# Reshaping a minibinder against a type 11 methyltransferase

An arginine projects from one helix of the target, methyltransferase type 11 from Hyphomicrobiales, offering both a positive charge and a long stem to pack against. The site also includes small helical residues and several nonpolar patches. All structures and binding effects described here come from computation, not measurement.

Target sequence: MTDIAQGFRDADGGMLQELTHCLGVLNDLPLFRSYKARTWAALGVRDGDKVVDVACGTGFDVIEMAKRFPAAEIFGVDRSEGLLGAARSRAQGLGNVRFLQANADRLPLQTDAFDGARIDRALQHIEDPRASLREMVRVTRPGGRIVAAEPDWGTFVLYNGAGAASAKMSEVWLRSFRNPFVGRELGVMLDECGVTDLQCEAHALATTDLACADAVFDLPRLCRNCVEAGVLTPQQADLWRENALAVSEKGAFFAGVNILTFHGTVSA

The starting design, an 82-residue helical minibinder: GAEERRKQYLKDLRNALKAMAEQGESMYFTLELMASFYEDNKADVSQEDQKEVLVAFMKARFGIEFSDDEADAVADKLFPLN

This is the structural model for those sequences.
């Protein structure tokens, strides 16, 4: 019987190697899900509540919240009808879920209609995060809850024993995001929107497994981007990779980032 | 009936994958979607149908061509029958 990860390790081609890494670490899918239950709890959902998940994608959080809070109504909003089609398909059989197509900065929802609003790993890509947060506050009644969870990519760390090259790679990684620092900015933005009783929880996503980091942080692509940008020579990227593999075999490789969750209450 | 649900499943999956590609989504999260979508809806689709979507999409999006044995191995990992 052929181990699929082993079968692909012998092939040339960046995409085939990337597939092999992804397949080898699929059991690590929970890494970017480990903080989510805390964000659902922070909404303080009660029976009869209506909550909205903004930029819900394929609806993972909407569906989990609907199962966890069967006496609440859970709305999902996303700009992509393609993603919502999958979300609706996944939600078949749940009677307390509704999906609507919309941009996060202009919700087709009435002022004060909701008891809570949540957004997760979307503001990092949104042109105007403040506009989206204002809409979340607008649709949430006074006394309702706001929850926002975002990476602070300024805390993205790679270490293979060679700090200078690793730091350059982390810097190039920031260019992948419209708002790489939005996680640390959430508190100030929510305060500006009239959210009070603000609290912050940090969740460190960390791995010492290079294969996991390759898949989750797309390190092979990051290395290629560093070479294309002239930040590393091809020889420097190759050396970084060889060193990362060697230290990973000893359990000494490190990659990590903080997800920051801010939550609070809409003021009167 | 069952055939209508199967067709709708495949349409929804293909549309979601297209949307992820347009957004530049990584291979990791693309595979995560395929696996989780199958798990949530496997009463509506066969593993073979899902494998065909995988093979076609990975070729079109990422340029990966599977041998039959490779496609079977990947499908068994991502789309378990039980």
């Amino acid at each position: 019987m052929t181990d699929i990860a082993q079968g692909f390790r012998d092939a040339d081609g960046g995409m085939l190697q990337e597939l092999t890494h992804c397949l080898g670490v699929l059991n690590d899918l929970p890494l970017f899900r480990s903080y989510k239950a805390r964000t659902w709890a922070a909404l303080g959902v009660r029976d009869g509540d209506k909550v909205v998940d903004v930029a819900c994608g394929t609806g993972f959080d909407v569906i989990e919240m609907a199962k966890r809070f069967p006496a609440a109504e859970i709305f999902g909003v996303d700009r992509s009808e393609g993603l919502l089609g999958a979300a609706r398909s996944r939600a078949q059989g749940l009677g307390n879920v509704r999906f609507l197509q919309a941009n996060a900065d202009r919700l087709p929802l009435q002022t004060d209609a909701f008891d809570g609003a949540r957004i997760d790993r979307a503001l990092q890509h949104i042109e105007d995060p403040r506009a989206s947060l204002r809409e979340m506050v607008r649709v949430t009644r006074p006394g309702g809850r706001i929850v926002a969870a975002e990476p602070d990519w300024g805390t993205f760390v790679l270490y293979n024993g060679a700090g200078a090259a690793s730091a350059k790679m982390s810097e190039v990684w920031l260019r992948s995001f419209r708002n790489p620092f939005v996680g640390r900015e959430l508190g100030v933005m929510l305060d500006e929107c009239g959210v009070t009783d603000l609290q912050c929880e940090a969740h460190a996503l960390a791995t010492t497994d290079l294969a996991c980091a390759d898949a989750v942080f797309d390190l092979p692509r990051l290395c290629r981007n560093c070479v294309e940008a002239g930040v590393l020579t091809p020889q420097q990227a190759d050396l970084w990779r060889e060193n990362a593999l060697a230290v990973s075999e000893k359990g000494a490789f490190f990659a990590g980032v903080n997800i920051l969750t801010f939550h609070g209450t809409v003021s009167a | 009936g069952a055939e209508e649900r199967r067709k709708q499943y495949l349409k929804d999956l293909r549309n979601a994958l297209k949307a992820m590609a347009e957004q530049g989504e990584s291979m990791y999260f693309t595979l995560e979607l395929m696996a989780s979508f199958y798990e949530d809806n496997k009463a509506d689709v066969s593993q073979e149908d899902q494998k065909e979507v995988l093979v076609a999409f990975m070729k079109a999006r990422f340029g990966i061509e599977f041998s039959d044995d490779e496609a079977d191995a990947v499908a068994d990992k991502l789309f378990p029958l039980n």

That arginine, target R90, faces the binder's second helix. Each trial makes one or two changes to the best binder so far, called the parent, and only an improvement replaces it.

## Trial 1: A16Q and F62I

Binder A16, in helix 1, grazes target G82, L83 and A86, while binder F62, in helix 3, rests on target M15. With A16Q and F62I, predicted binding is weaker, and the parent stays. The variant has no reliable modelled placement, so its contacts are unknown. Glutamine may crowd the target helix, but either change could be responsible.

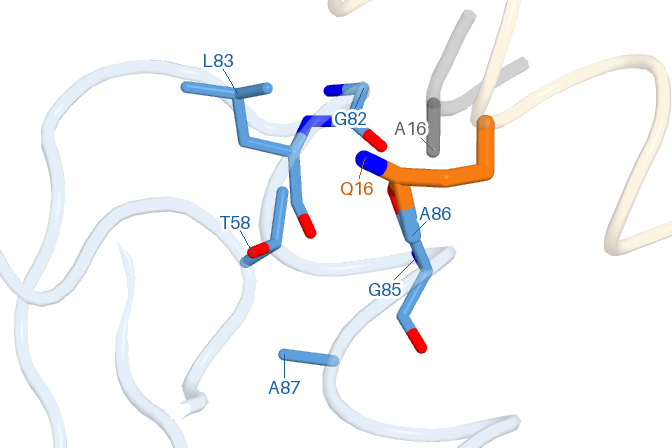
A16Q is shown with the old side chain in gray, the new one in orange, and target T58, G82, L83, G85, A86 and A87 in blue. Dashes in these pictures mark polar contacts in a single prediction; the text goes by what most predictions agree on, which may be fewer bonds.

## Trial 2: Q23V and L33N

Q23V replaces a helix 1 residue that skims target S80 and L83, and L33N replaces a helix 2 leucine lying against target T58. Predicted affinity is about the same, so neither is kept. Binder V23 has no steady partner, while N33 hydrogen-bonds to target T58. The binder shifts, and contacts gained elsewhere may offset those lost by its M27.

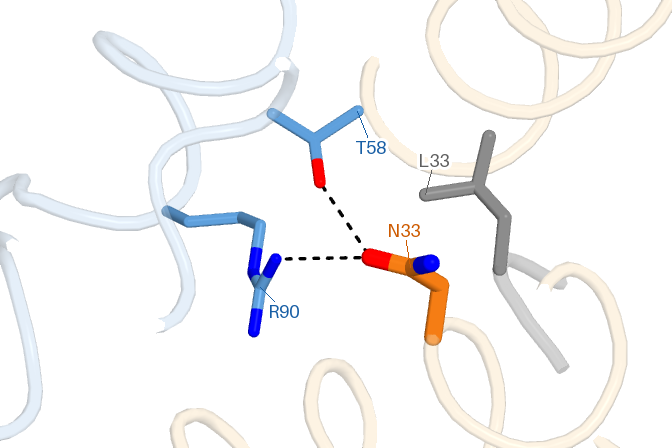
L33N beside target T58 and R90.

## Trial 3: E32Q

Binder E32, in helix 2, touches target L29 and forms a salt bridge with target R33. E32Q removes the charge while preserving the size. The variant is predicted to bind far better and becomes the parent.

Q32 only brushes target L29, but the binder settles differently. Its Y28 gains contact with target F32 and a backbone-to-backbone hydrogen bond with target A215, and its F29 reaches target R121. The salt bridge may have held the binder in a less favorable position: an attractive local contact need not help the whole interface.

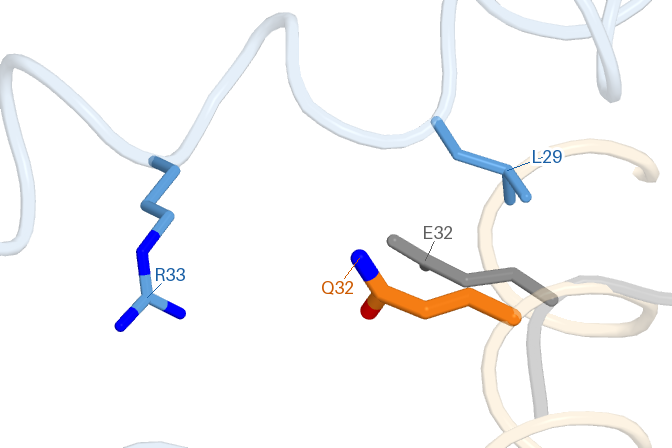
E32Q with target L29 and R33.

## Trial 4: Y28F and L31Y

In helix 2, Y28F strips the hydroxyl from a ring nestled against target F32, A215 and V216, while L31Y enlarges a residue with no steady contact. Predicted affinity decreases sharply, and both are dropped. Binder F28 keeps those contacts and adds target L29, while binder Y31 grazes target L26. The contacts do not explain the loss, which could reflect the missing hydroxyl or the added bulk.

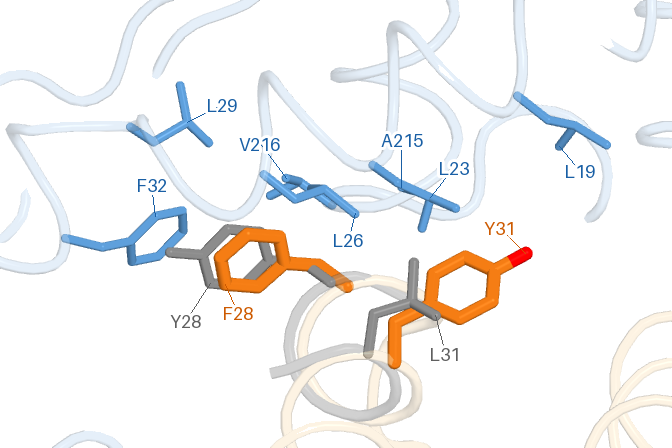
Y28F and L31Y among target L26, L29, F32, A215 and V216.

## Trial 5: L31V and L78Y

L31V and L78Y replace leucines in helices 2 and 4 that lack lasting target contacts. The pair is predicted to diminish binding and is set aside. Binder V31 meets target C22, L23 and L26, and binder Y78 meets target L16 and T20. However, the binder moves, and its F37 loses target A86, S89 and R90, perhaps costing more than the new packing supplies.

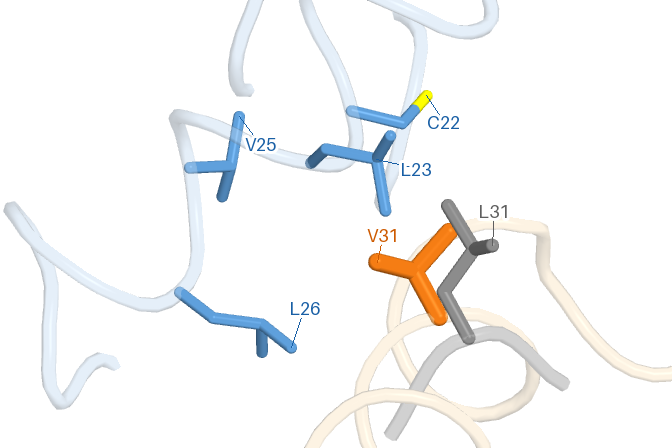
L31V with target C22, L23, V25 and L26.

## Trial 6: L33F and Q50M

L33F puts a ring where leucine touches target T58, and Q50M alters a helix 3 residue with no steady partner. Predicted binding is stronger, and both changes are carried forward. Binder F33 spans target T58 and A86, while binder M50 remains unengaged. Helix 1 also gains contacts with target G85, S89 and Q92. The ring plausibly fills the space better, though its contribution is not isolated.

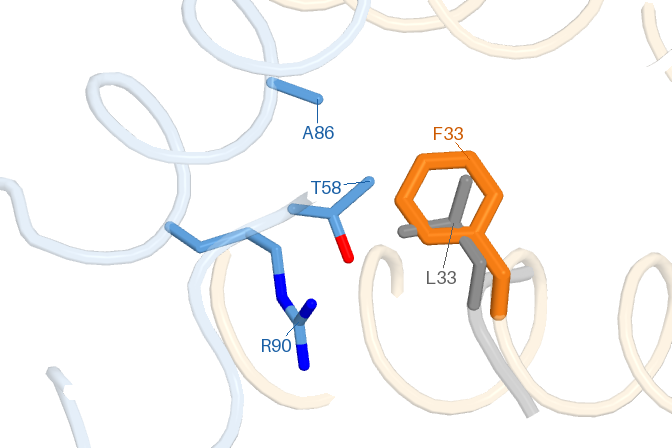
L33F beside target T58, A86 and R90.

## Trial 7: D40T

Binder D40, in helix 2, lies against target R90 and forms a salt bridge with it. With neutral threonine in its place, the design is predicted to bind far worse, so aspartate stays. T40 still touches the arginine, and binder S36 gains a hydrogen bond to it, but these apparently cannot replace the pairing of opposite charges.

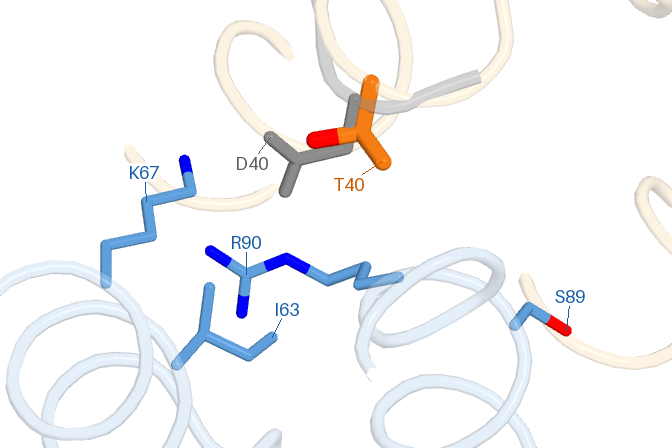
D40T with target I63, K67, S89 and R90.

## Trial 8: I64W

I64W enlarges a binder loop residue that sits on target M15 and L19. Predicted binding hardly moves, and the parent stands. The tryptophan covers target A5, F8, R9 and M15, but contacts with target V25, L26 and L29 are lost elsewhere. The gains and losses may cancel.

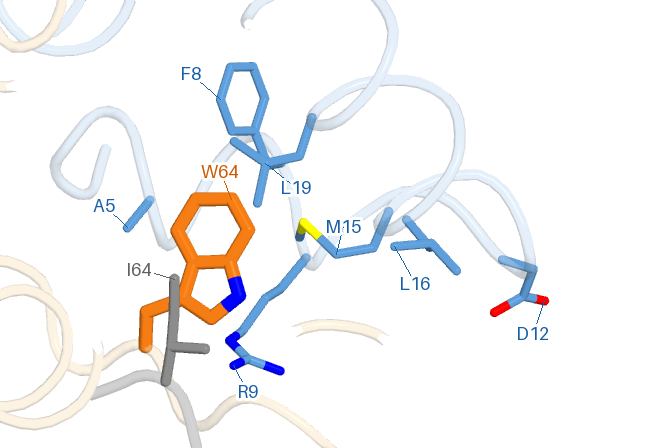
I64W among target A5, F8, R9, M15 and L19.

## Trial 9: N41L and F62M

Binder N41, in helix 2, lightly touches target S89, R90 and Q92, and binder F62 leans on target M15. With N41L and F62M, predicted affinity increases, giving a new parent. L41 packs against all three of the asparagine's neighbors, whereas binder M62 makes no steady contact. Leucine may suit the nonpolar portions of these polar side chains, although removing the ring at 62 could also help.

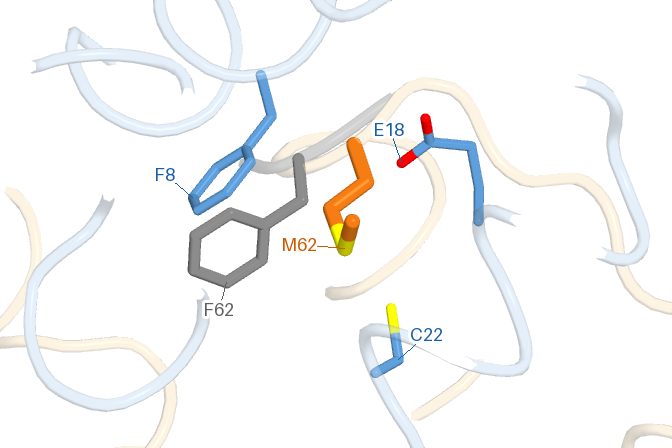
F62M with target F8, E18 and C22, the old binder overlaid on the new pose.

## Trial 10: A21Q and R61V

A21Q lengthens a helix 1 residue without a steady partner, and R61V shortens a helix 3 residue that skims target A5. The variant is predicted to bind about as well as the parent and is not kept. Both new side chains graze the target's N-terminus, probably too lightly to matter.

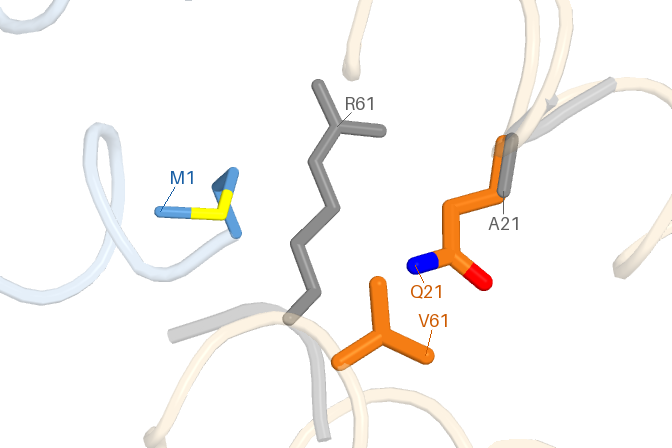
R61V and A21Q with target M1, the old binder overlaid on the new pose.

## Trial 11: D40Q

In the current parent, binder D40 forms salt bridges with both target K67 and R90. D40Q substitutes a longer, neutral amide. This is predicted to diminish binding, and the parent is retained. Q40 hydrogen-bonds to the lysine and rests against the arginine, but both salt bridges are gone. As with threonine, the missing charge is the likely cost.

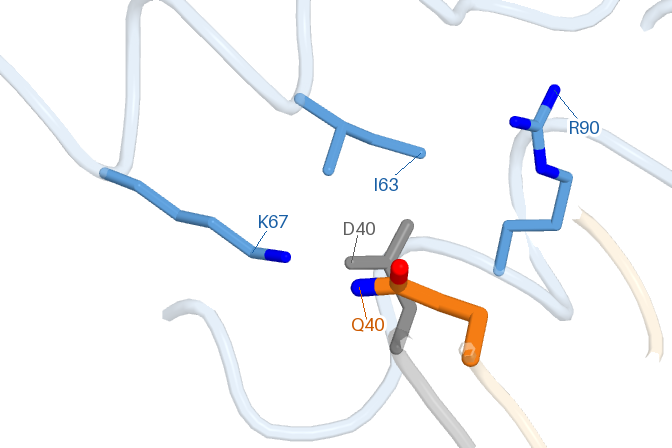
D40Q beside target I63, K67 and R90.

## Trial 12: F29D and D40T

F29D places an acid where a helix 2 ring touches target F32 and R121, while D40T removes the acid paired with target K67 and R90. Predicted binding is weaker, and neither is adopted. Binder D29 forms a salt bridge with target R121, and binder T40 retains only packing against target R90. The new charge pair apparently fails to make up for what is lost.

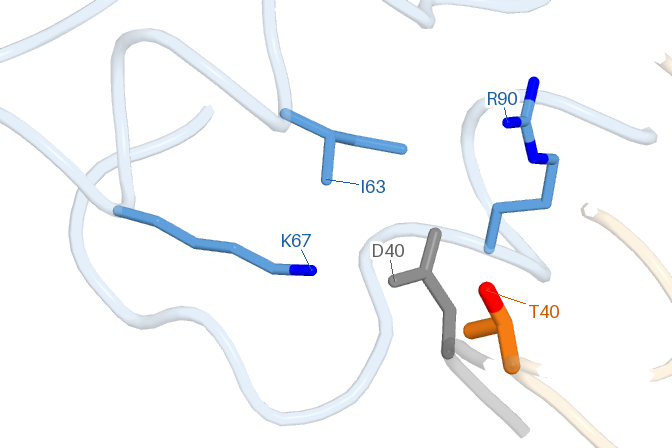
D40T beside target I63, K67 and R90.

## Trial 13: F29D

Here F29D alone replaces the ring that meets target F32 and R121. Predicted affinity is essentially unchanged, so phenylalanine remains. The aspartate's salt bridge with target R121 seems an even trade for the ring's packing. This points to D40T as the source of the loss in trial 12.

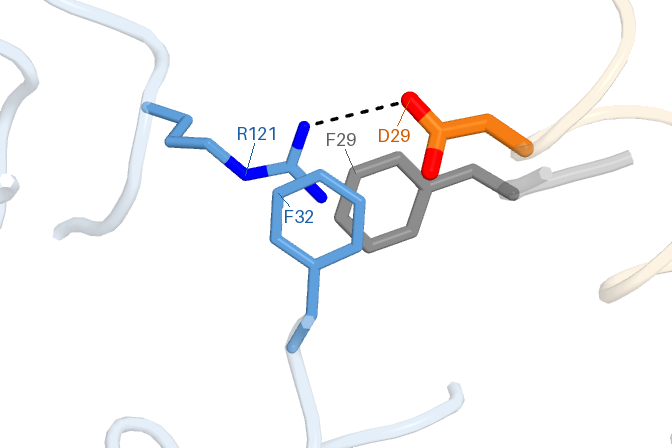
F29D with target F32 and R121.

## Trial 14: F33K and L78K

F33K replaces the ring spanning target T58 and A86, and L78K replaces a helix 4 leucine with no lasting contact. Predicted binding is much weaker, and both are discarded. Binder K33 scarcely reaches target T58, while binder K78 lies on target L26. Binder R61 also comes close to the like-charged target R221. Lost packing and added positive charge near a basic surface may both contribute.

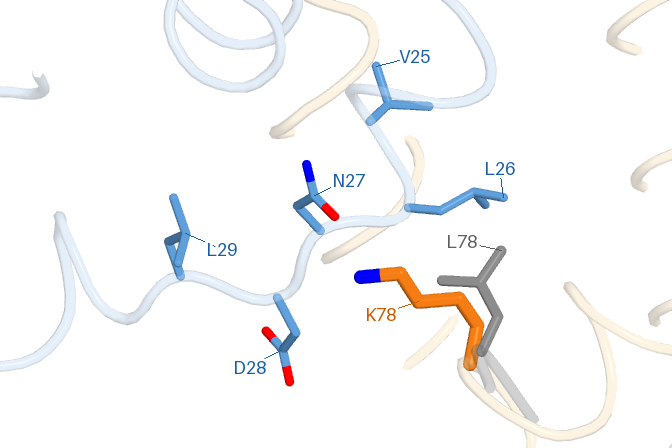
L78K with target V25, L26, N27, D28 and L29.

## Trial 15: D12A and F33Y

Binder D12, in helix 1, touches target G85 and hydrogen-bonds to target S89. D12A trims it back, while F33Y adds a hydroxyl to the ring on target T58 and A86. Predicted affinity decreases greatly, leaving the parent in place. Binder A12 makes only glancing contacts, whereas Y33 keeps the ring's partners and adds target R90. The lost hydrogen bond, a poorly accommodated hydroxyl, or both could be responsible.

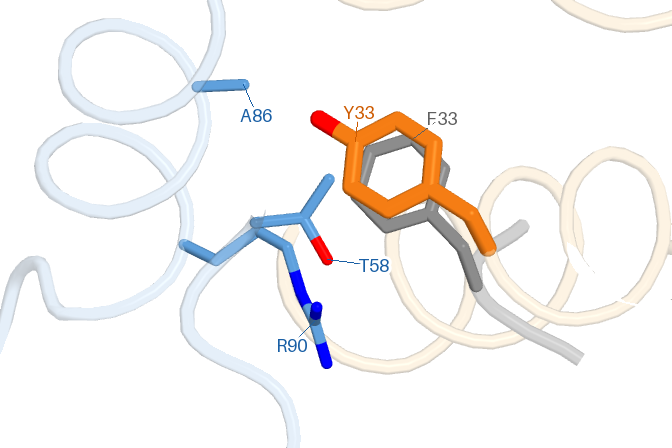
F33Y beside target T58, A86 and R90.

## Trial 16: L31A and M58V

L31A and M58V shrink residues in helices 2 and 3, neither in steady contact with the target. Predicted binding stays about level, and the parent is kept. Binder A31 brushes target L23 and L26, and binder V58 brushes target L19. Neither original side chain appears essential to the interface.

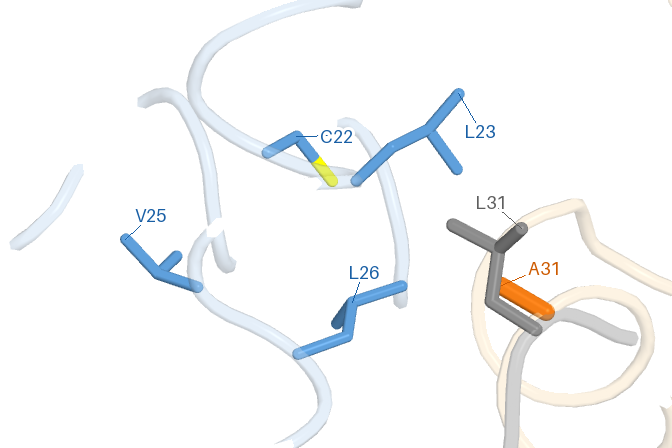
L31A with target C22, L23, V25 and L26.

## What this target wants

The best design is the one from trial 9, carrying E32Q, L33F, N41L, Q50M and F62M. It is predicted to bind far better than the starting design.

Final sequence: GAEERRKQYLKDLRNALKAMAEQGESMYFTLQFMASFYEDLKADVSQEDMKEVLVAFMKARMGIEFSDDEADAVADKLFPLN

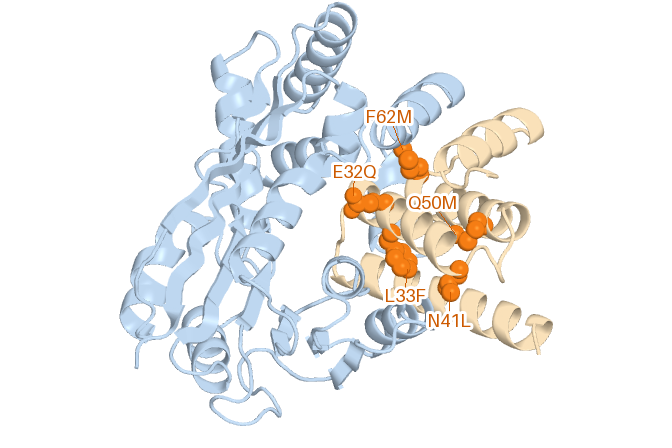
The whole final complex, with the target pale blue, the binder pale orange, and side chains that differ from the start as orange spheres.

The predictions favor an interface carried mainly by binder helix 2, with the clearest evidence at two positions. Binder position 40 favors a negative charge facing target K67 and R90, while position 32 favors neutral glutamine over glutamate, even at the price of a salt bridge.

Paired changes give less certain support to binder Y28 against target F32, A215 and V216, binder F33 across target T58 and A86, and binder L41 along target S89, R90 and Q92. The same holds for binder D12 as a hydrogen-bond partner for target S89. Binder position 29 accepts either phenylalanine or aspartate beside target R121.

The predictions argue against neutralizing binder position 40 and, more tentatively, against lysine or tyrosine at 33 or a bulky ring at 31. They also give no reason to add contacts at the edge of the site when helix 2 loses its own in exchange.